Fitting a nanobody to a cyanovirin-N domain from Apiospora

A patch of protein surface that mixes greasy and polar groups asks two things of a binder. It must cover rings and hydrocarbon closely enough to push water away, yet supply partners for the charges and amides that lose their water in the process. This site, on a cyanovirin-N domain-containing protein from Apiospora, poses that problem with prolines and aromatic side chains set among asparagines and a lysine.

The target sequence, possibly one domain of the protein, is: MQAFRIFVAIFLGITSVAADSSSGNFTSNCPIWFLNDAGTQLTAKCNDDNWMPTCSQLDLNQCFEDDNGSLRWAASGNAFNGGNGCSSCKMTGYASIQCSCLSDDGKTSGNSVKDLNENIHNHNGYLGCFNATAANCTRSD

The starting binder is a nanobody with this sequence: DVQLQASGGGSVQAGGSLRLSCVASQNILRFPYLGWYRQVPGSQRERVALIYDGRTKYAGSVEGRFTISRDNAKNSIYLQMNNLKPEDSAVYYCRAEDWYEYWGQGTQVTVSS

A model of the two together, with the target as the first chain:
Amino acid sequence: MQAFRIFVAIFLGITSVAADSSSGNFTSNCPIWFLNDAGTQLTAKCNDDNWMPTCSQLDLNQCFEDDNGSLRWAASGNAFNGGNGCSSCKMTGYASIQCSCLSDDGKTSGNSVKDLNENIHNHNGYLGCFNATAANCTRSD
Amino acid sequence: DVQLQASGGGSVQAGGSLRLSCVASQNILRFPYLGWYRQVPGSQRERVALIYDGRTKYAGSVEGRFTISRDNAKNSIYLQMNNLKPEDSAVYYCRAEDWYEYWGQGTQVTVSS
Repeated sequence: MQAFRIFVAIFLGITSVAADSSSGNFTSNCPIWFLNDAGTQLTAKCNDDNWMPTCSQLDLNQCFEDDNGSLRWAASGNAFNGGNGCSSCKMTGYASIQCSCLSDDGKTSGNSVKDLNENIHNHNGYLGCFNATAANCTRSD
Repeated sequence: DVQLQASGGGSVQAGGSLRLSCVASQNILRFPYLGWYRQVPGSQRERVALIYDGRTKYAGSVEGRFTISRDNAKNSIYLQMNNLKPEDSAVYYCRAEDWYEYWGQGTQVTVSS
């Protein structure tokens, strides 16, 4: 809750649904979530505006880049696709992701941790970051 | 394996009251979503009441007349139905949901004019 007040003060002039990149806090209305085995996709069950549970899957390539060995929030940053990227991602803490990320020259790697609540939001039942919206779950059925 | 056992239905005159009960075979703290639905033959099942994270939501047609509640120690959820109307006649189903949805077998409520 303390972080919410800080982020809200930055968004001057927002008139509609635009610019929710800092709203984050998906865990407040998504009671269950998990990361796929590859660590590149976040799946959650979230409330829509009518409190109907909705399953969605967010490709984290839409949310992160590899900034010279560190995860950084970036729209369509493709942190997990490409030569100098992040891999071996897993959940840690409450809702954080930890990955091994390569430096730009590909010669060193380090662990990088990001709290997914910083920028992953729930809008009407769907996970998202920046302007990306998660797809419906494909599991089944 | 999750089983839900609904009970408490019956026949009542308009303006009367009924209390539905639903007992779960597992700890209901497992389920972020707990609710009651109803169905009239030939229609889709509709949500009547929901509990999520200590908050409740009702269909507009029952708000102010129905109250959903839970008893975690008894692994049960309840629907108190007051001022019943003939339109409330339906089979009532309890539902619990985590990644999957689980349904009770239903209990018939019949409201006479």

Residues are numbered sequentially along each chain, with no antibody numbering scheme. Every structure here is predicted, and every verdict on binding is computed from those models rather than measured. Each step alters the best design so far, called the reference, and is compared with it. The nanobody's three binding loops are CDR1, CDR2 and CDR3.

What happens when the binder takes two changes, Y to R at position 33 and Y to R at position 52? Y33, in CDR1, lies against the target's P31, K45, N47 and P53 and hydrogen bonds to N47, while Y52, in CDR2, touches P31 and N47. The predicted effect is strongly negative, and no reliable pose emerges. Flexible, charged chains may be poor replacements for flat rings so near a target lysine, though either change could be responsible.

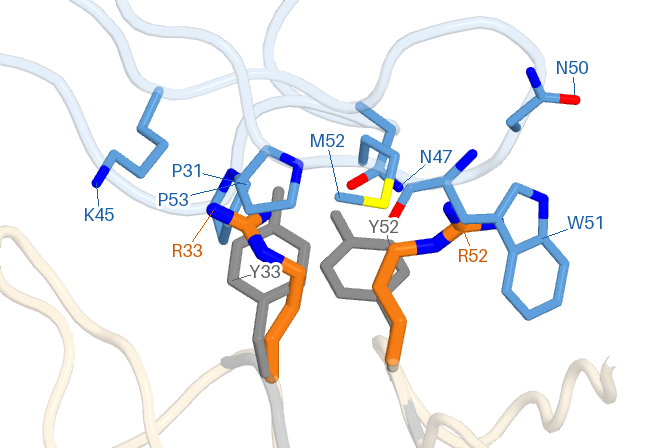
Y to R at positions 33 and 52, laid onto the reference pose near target P31, K45, N47 and P53, with old side chains gray, new ones orange and target residues blue. Throughout, dashed lines are the polar contacts of just the one model drawn; the text counts only contacts that most of the models share.

How about Y to P at position 33, Y to I at position 52 and Y to G at position 100? This replaces the same two tyrosines, plus a third in CDR3 that only grazes the target's K45 and R139. The variant is expected to be a much weaker binder, and its placement is uncertain. Losing three rings while altering backbone flexibility offers several possible causes.

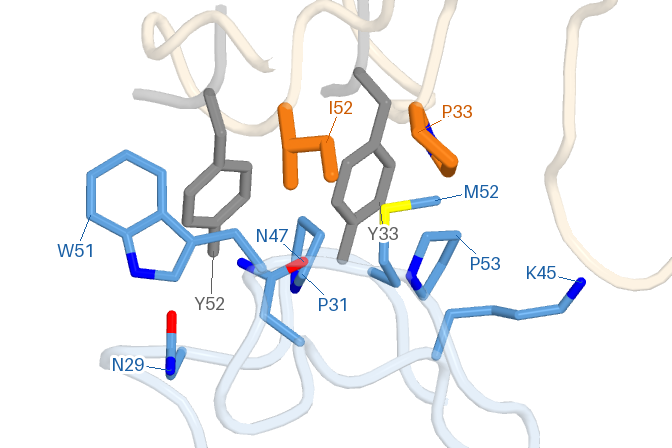
Y to P at position 33 and Y to I at position 52, with target P31, K45, N47 and P53.

Where do Y to H at position 33, T to H at position 56 and Y to Q at position 100 lead? Binder Y33 has its broad contact around target N47, whereas T56 merely brushes target W51 and Y100 is similarly peripheral. The combination is predicted to be very damaging, with no dependable model of the complex. Histidine's smaller, more polar ring at 33 is a plausible cause, but it is not tested alone.

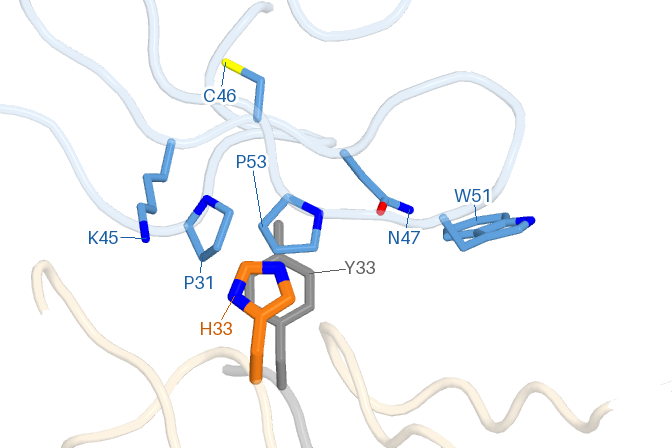
Y to H at position 33, with target P31, K45, N47 and P53.

What comes of Y to F at position 33, Y to V at position 52 and E to D at position 97? The tyrosines share the target's P31 and N47, and E97, in CDR3, forms a salt bridge with target K45 and rests on P53. This design is expected to be a stronger binder and becomes the reference.

F33 gives up the hydrogen bond but keeps the ring's packing partners and adds target C46. V52 touches only P31, and the shorter D97 preserves the salt bridge. Elsewhere, the binder's Y37 gains a hydrogen bond to the backbone of target W51 and a contact with M52, while binder R47 loses its bonds to the backbone of N50 and W51. The interface seems to settle differently, and no single change can take the credit.

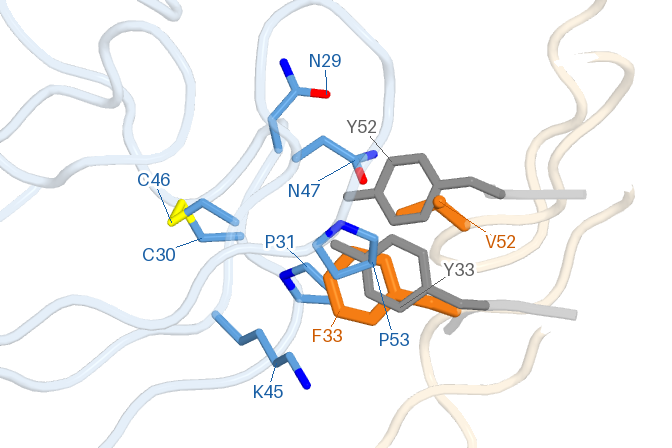
Y to F at position 33 and Y to V at position 52, with target P31, K45, C46, N47 and P53.

What does F to L at position 33 do by itself? The binder's phenylalanine sits against target P31, K45, C46, N47 and P53. The predicted effect is sharply negative, and the binder no longer finds a convincing pose. Leucine is also hydrophobic, so the position probably needs the breadth and flatness of the ring.

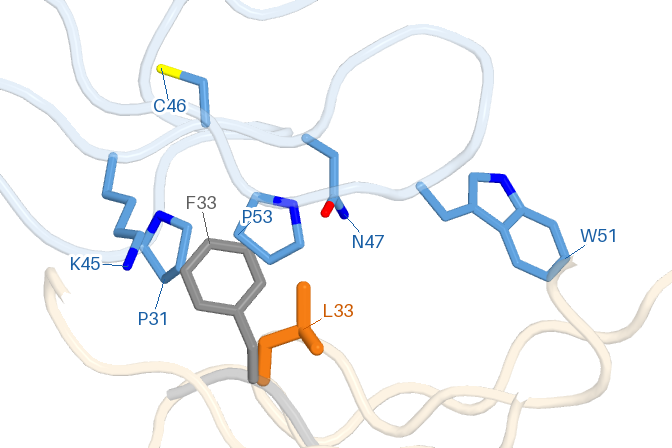
F to L at position 33, laid onto the reference pose among target P31, K45, C46, N47 and P53.

How does the binder respond to W to F at position 99 with Y to Q at position 100? W99 covers the target's I32, W33, F34, T43, A44, K45 and C55, and its backbone hydrogen bonds to K45. In this reference, Y100 bonds to the backbone of target D141. The pair is predicted to be advantageous, and both changes are carried forward.

F99 keeps the same neighbours and the backbone bond, while Q100 only skims K45 and R139. Binder R47 regains its bond to the backbone of target N50, though Y37 loses its bond to W51. A smaller ring is apparently enough for this patch, but the contacts do not clearly explain the gain or which change supplies it.

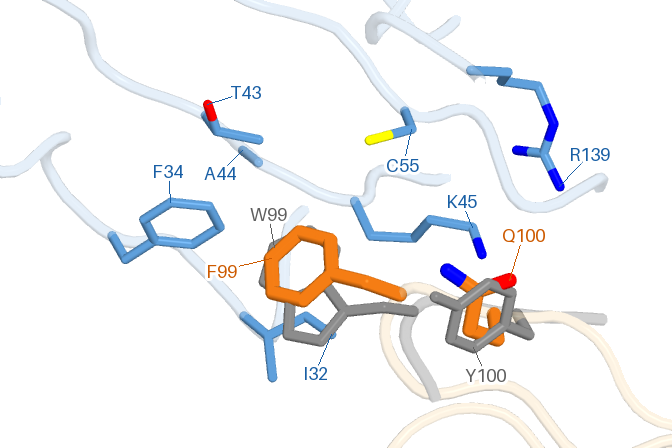
W to F at position 99 and Y to Q at position 100, with target I32, F34, T43, K45, C55 and R139.

What follows from D to G at position 97? The binder's aspartate pairs with target K45 and leans on P53. A much weaker binder is expected. G97 makes no lasting contact, and although the binder's E101 picks up a salt bridge to K45, contacts slip at binder F33, R47 and F99. This suggests that the acid's location matters, and glycine may also loosen the loop.

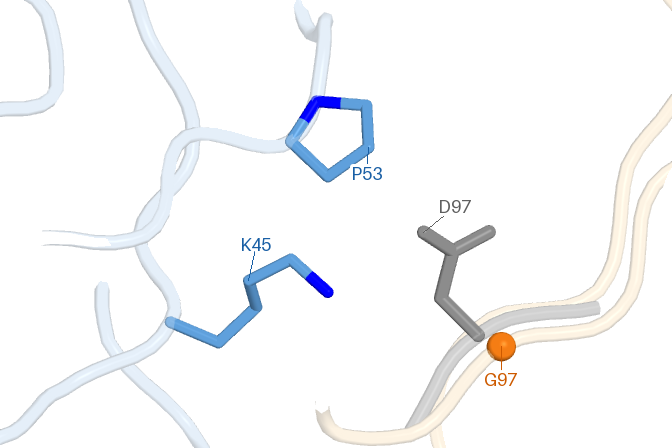
D to G at position 97, with target K45 and P53.

What about F to L at position 33, R to I at position 95 and D to S at position 98 together? Binder F33 spans target P31, K45, C46 and P53, R95 touches P53, and D98 bonds to K45 through its backbone. The set is predicted to be severely damaging and yields no trustworthy pose. The leucine was enough to do that earlier, so little can be learned about the other two changes.

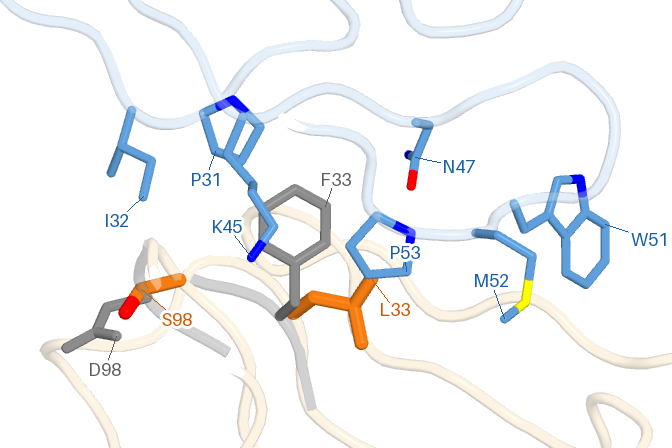
F to L at position 33 and D to S at position 98, laid onto the reference pose near target P31, K45 and P53.

How does R fare alone, in a change of F to R at position 33? The existing ring lies between the target's two prolines and against K45 and C46. The predicted effect is heavily negative, with no clear way of docking. Arginine likely fits this surface poorly and brings a positive charge close to K45, which could also account for the result of the first step.

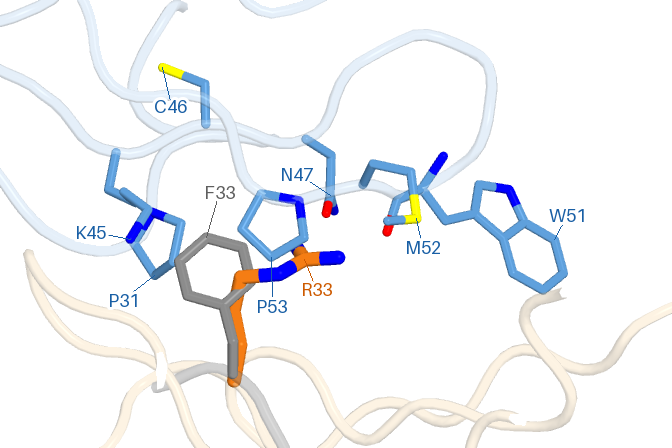
F to R at position 33, laid onto the reference pose near target P31, K45, C46 and P53.

And F to L at position 33 alone, now that the reference carries F99 and Q100? The ring being replaced still contacts target P31, K45, C46 and P53. Again the variant is expected to be a far weaker binder, with an unresolved pose. The altered CDR3 does not appear to ease the need for that ring.

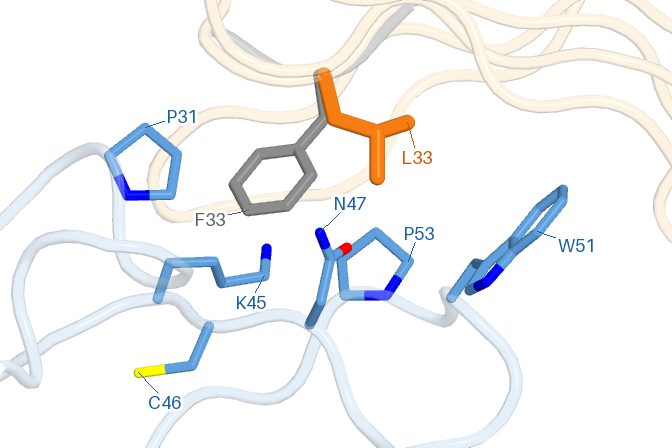
F to L at position 33, laid onto the reference pose beside target P31, K45, C46 and P53.

What is the effect of V to T at position 52? In the current reference, the binder's valine touches only target N47. The predicted effect is positive, and this design takes over as the reference.

T52 hydrogen bonds to N47 and packs against it, P31 and W51. Binder F33 also regains contact with N47, and binder R55 adds a hydrogen bond to target N29. Threonine has nearly valine's shape, with a hydroxyl in place of one methyl, so the likely benefit is a polar partner for the asparagine at little cost in fit.

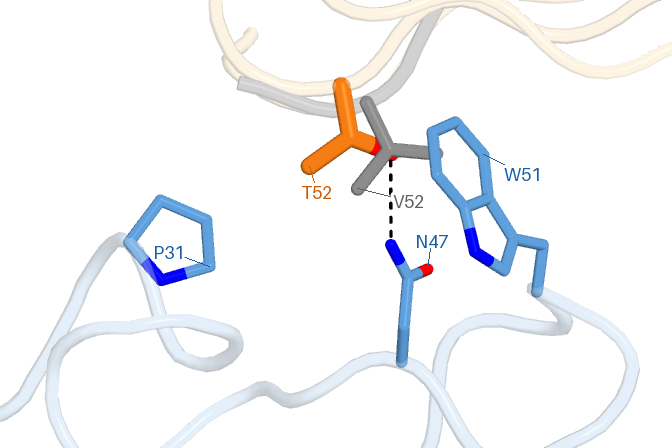
V to T at position 52, with the old binder laid onto the new pose beside target P31, N47 and W51.

What if the binder goes from D to K at position 97? The aspartate holds the salt bridge to target K45 and touches P53. The change is predicted to be highly damaging, and no credible pose remains. It removes the ion pair and probably sets two positive charges against each other.

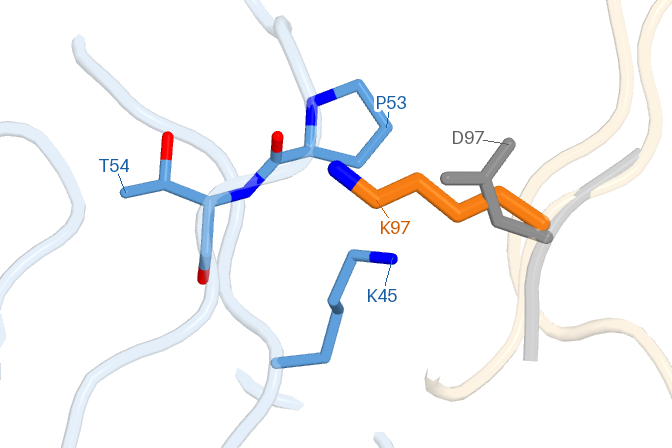
D to K at position 97, laid onto the reference pose near target K45, P53 and T54.

How does D to L at position 97 compare? It replaces the same partner of K45 and P53 with an uncharged side chain of similar size. This too is expected to be a much weaker binder, with no firm placement. Since glycine, lysine and leucine all fare badly, the missing negative charge is the simplest shared explanation.

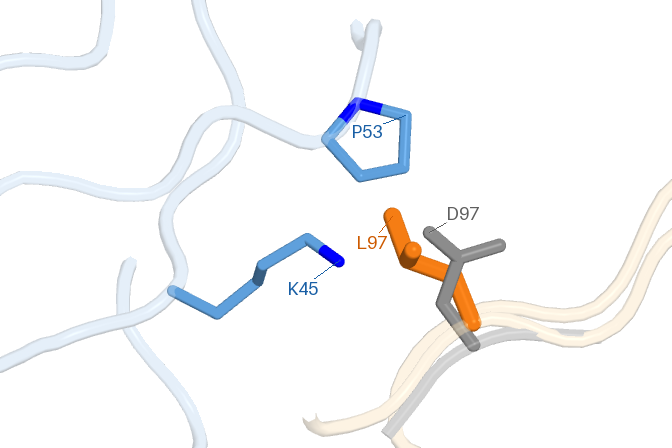
D to L at position 97, laid onto the reference pose near target K45 and P53.

What does P to F at position 32 bring? This CDR1 proline nestles against the target's P31 and I32. The predicted effect is strongly negative, and the modelled complex is unreliable. The larger ring may not fit, or the loop may depend on proline's stiffness to position neighbouring F33.

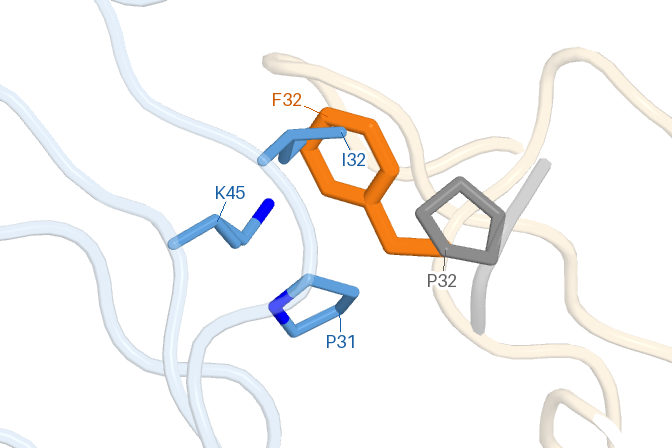
P to F at position 32, laid onto the reference pose near target P31, I32 and K45.

How do L to I at position 50 and T to P at position 52 work together? Binder L50 rests on target W51, and T52 touches P31, N47 and W51 while bonding to N47. The pair is predicted to be very damaging. I50 still meets W51, but P52 hardly reaches N47, and binder R55 loses its hold on target S28, N29 and W51. Proline is the likelier cause, since it lacks the hydroxyl and may distort CDR2, though the changes are not separated.

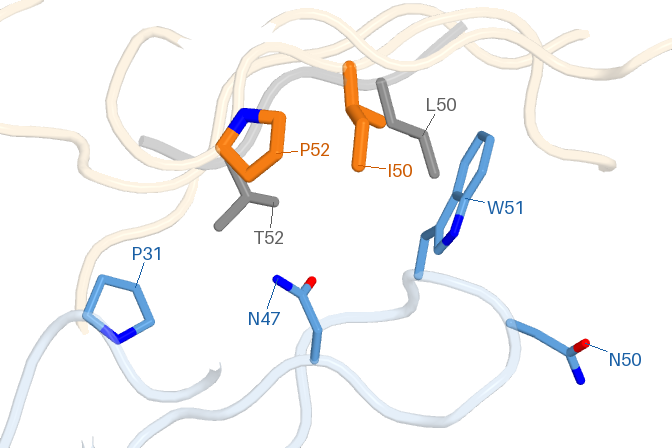
L to I at position 50 and T to P at position 52, with target P31, N47, N50 and W51.

What results from K to E at position 57? The binder's lysine lies along target W51. The variant is expected to be a weaker binder. E57 still touches W51, so the contacts alone do not explain the drop. An aromatic face may simply favor a positive neighbour over a negative one.

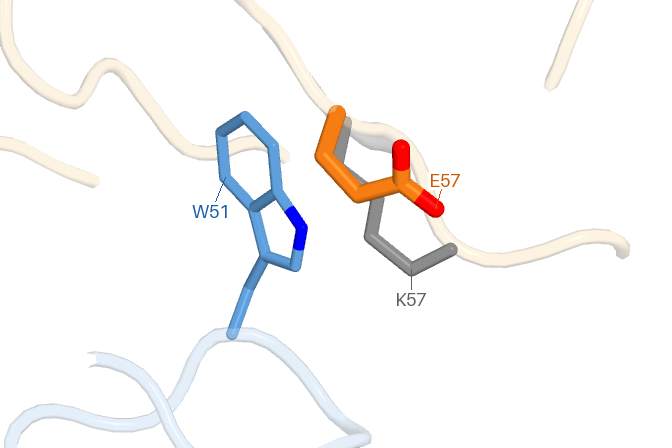
K to E at position 57, with target W51.

With T52 in place, how does F to L at position 33 turn out? The ring now contacts target P31, K45, C46, N47 and P53. The predicted effect is once more strongly negative, without a convincing pose. Seeing this in different references strengthens the inference that ring shape matters here.

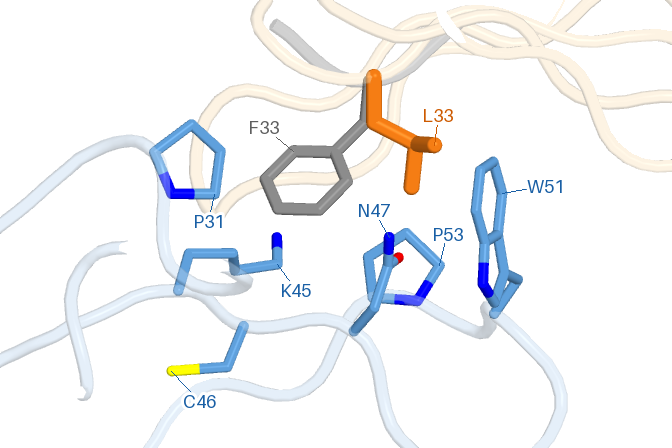
F to L at position 33, laid onto the reference pose with target P31, K45, C46, N47 and P53.

The best design overall is the reference carrying F33, T52, D97, F99 and Q100. It has a confidently modelled interface and is expected to be a much stronger binder than the starting nanobody.

Its sequence is: DVQLQASGGGSVQAGGSLRLSCVASQNILRFPFLGWYRQVPGSQRERVALITDGRTKYAGSVEGRFTISRDNAKNSIYLQMNNLKPEDSAVYYCRADDFQEYWGQGTQVTVSS

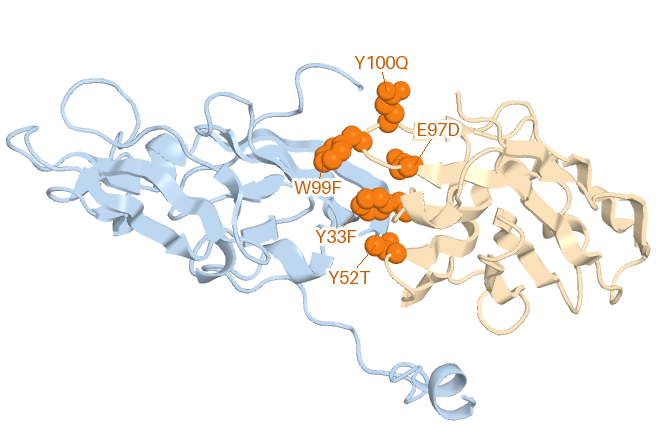
The whole final complex, with the target pale blue, the binder pale orange and side chains that differ from the start as orange spheres.

For this target, the predictions favor a flat, six-membered aromatic ring at binder position 33, spread across target P31, K45, N47 and P53, and an acid at 97 to pair with K45. The best design uses phenylalanine and aspartate. At 99, phenylalanine suffices to cover the patch around target I32, F34 and C55, while the backbone at 98 and 99 bonds to K45. Position 52 does better with threonine than valine, probably because it can hydrogen bond to target N47, and the binder's L50, R55 and K57 gather around target W51.

The predictions argue against leucine or arginine at 33, removing the acid at 97, a bulky ring in place of the proline at 32, and glutamate at 57. Proline at 52 also looks risky, though it appears only alongside another change.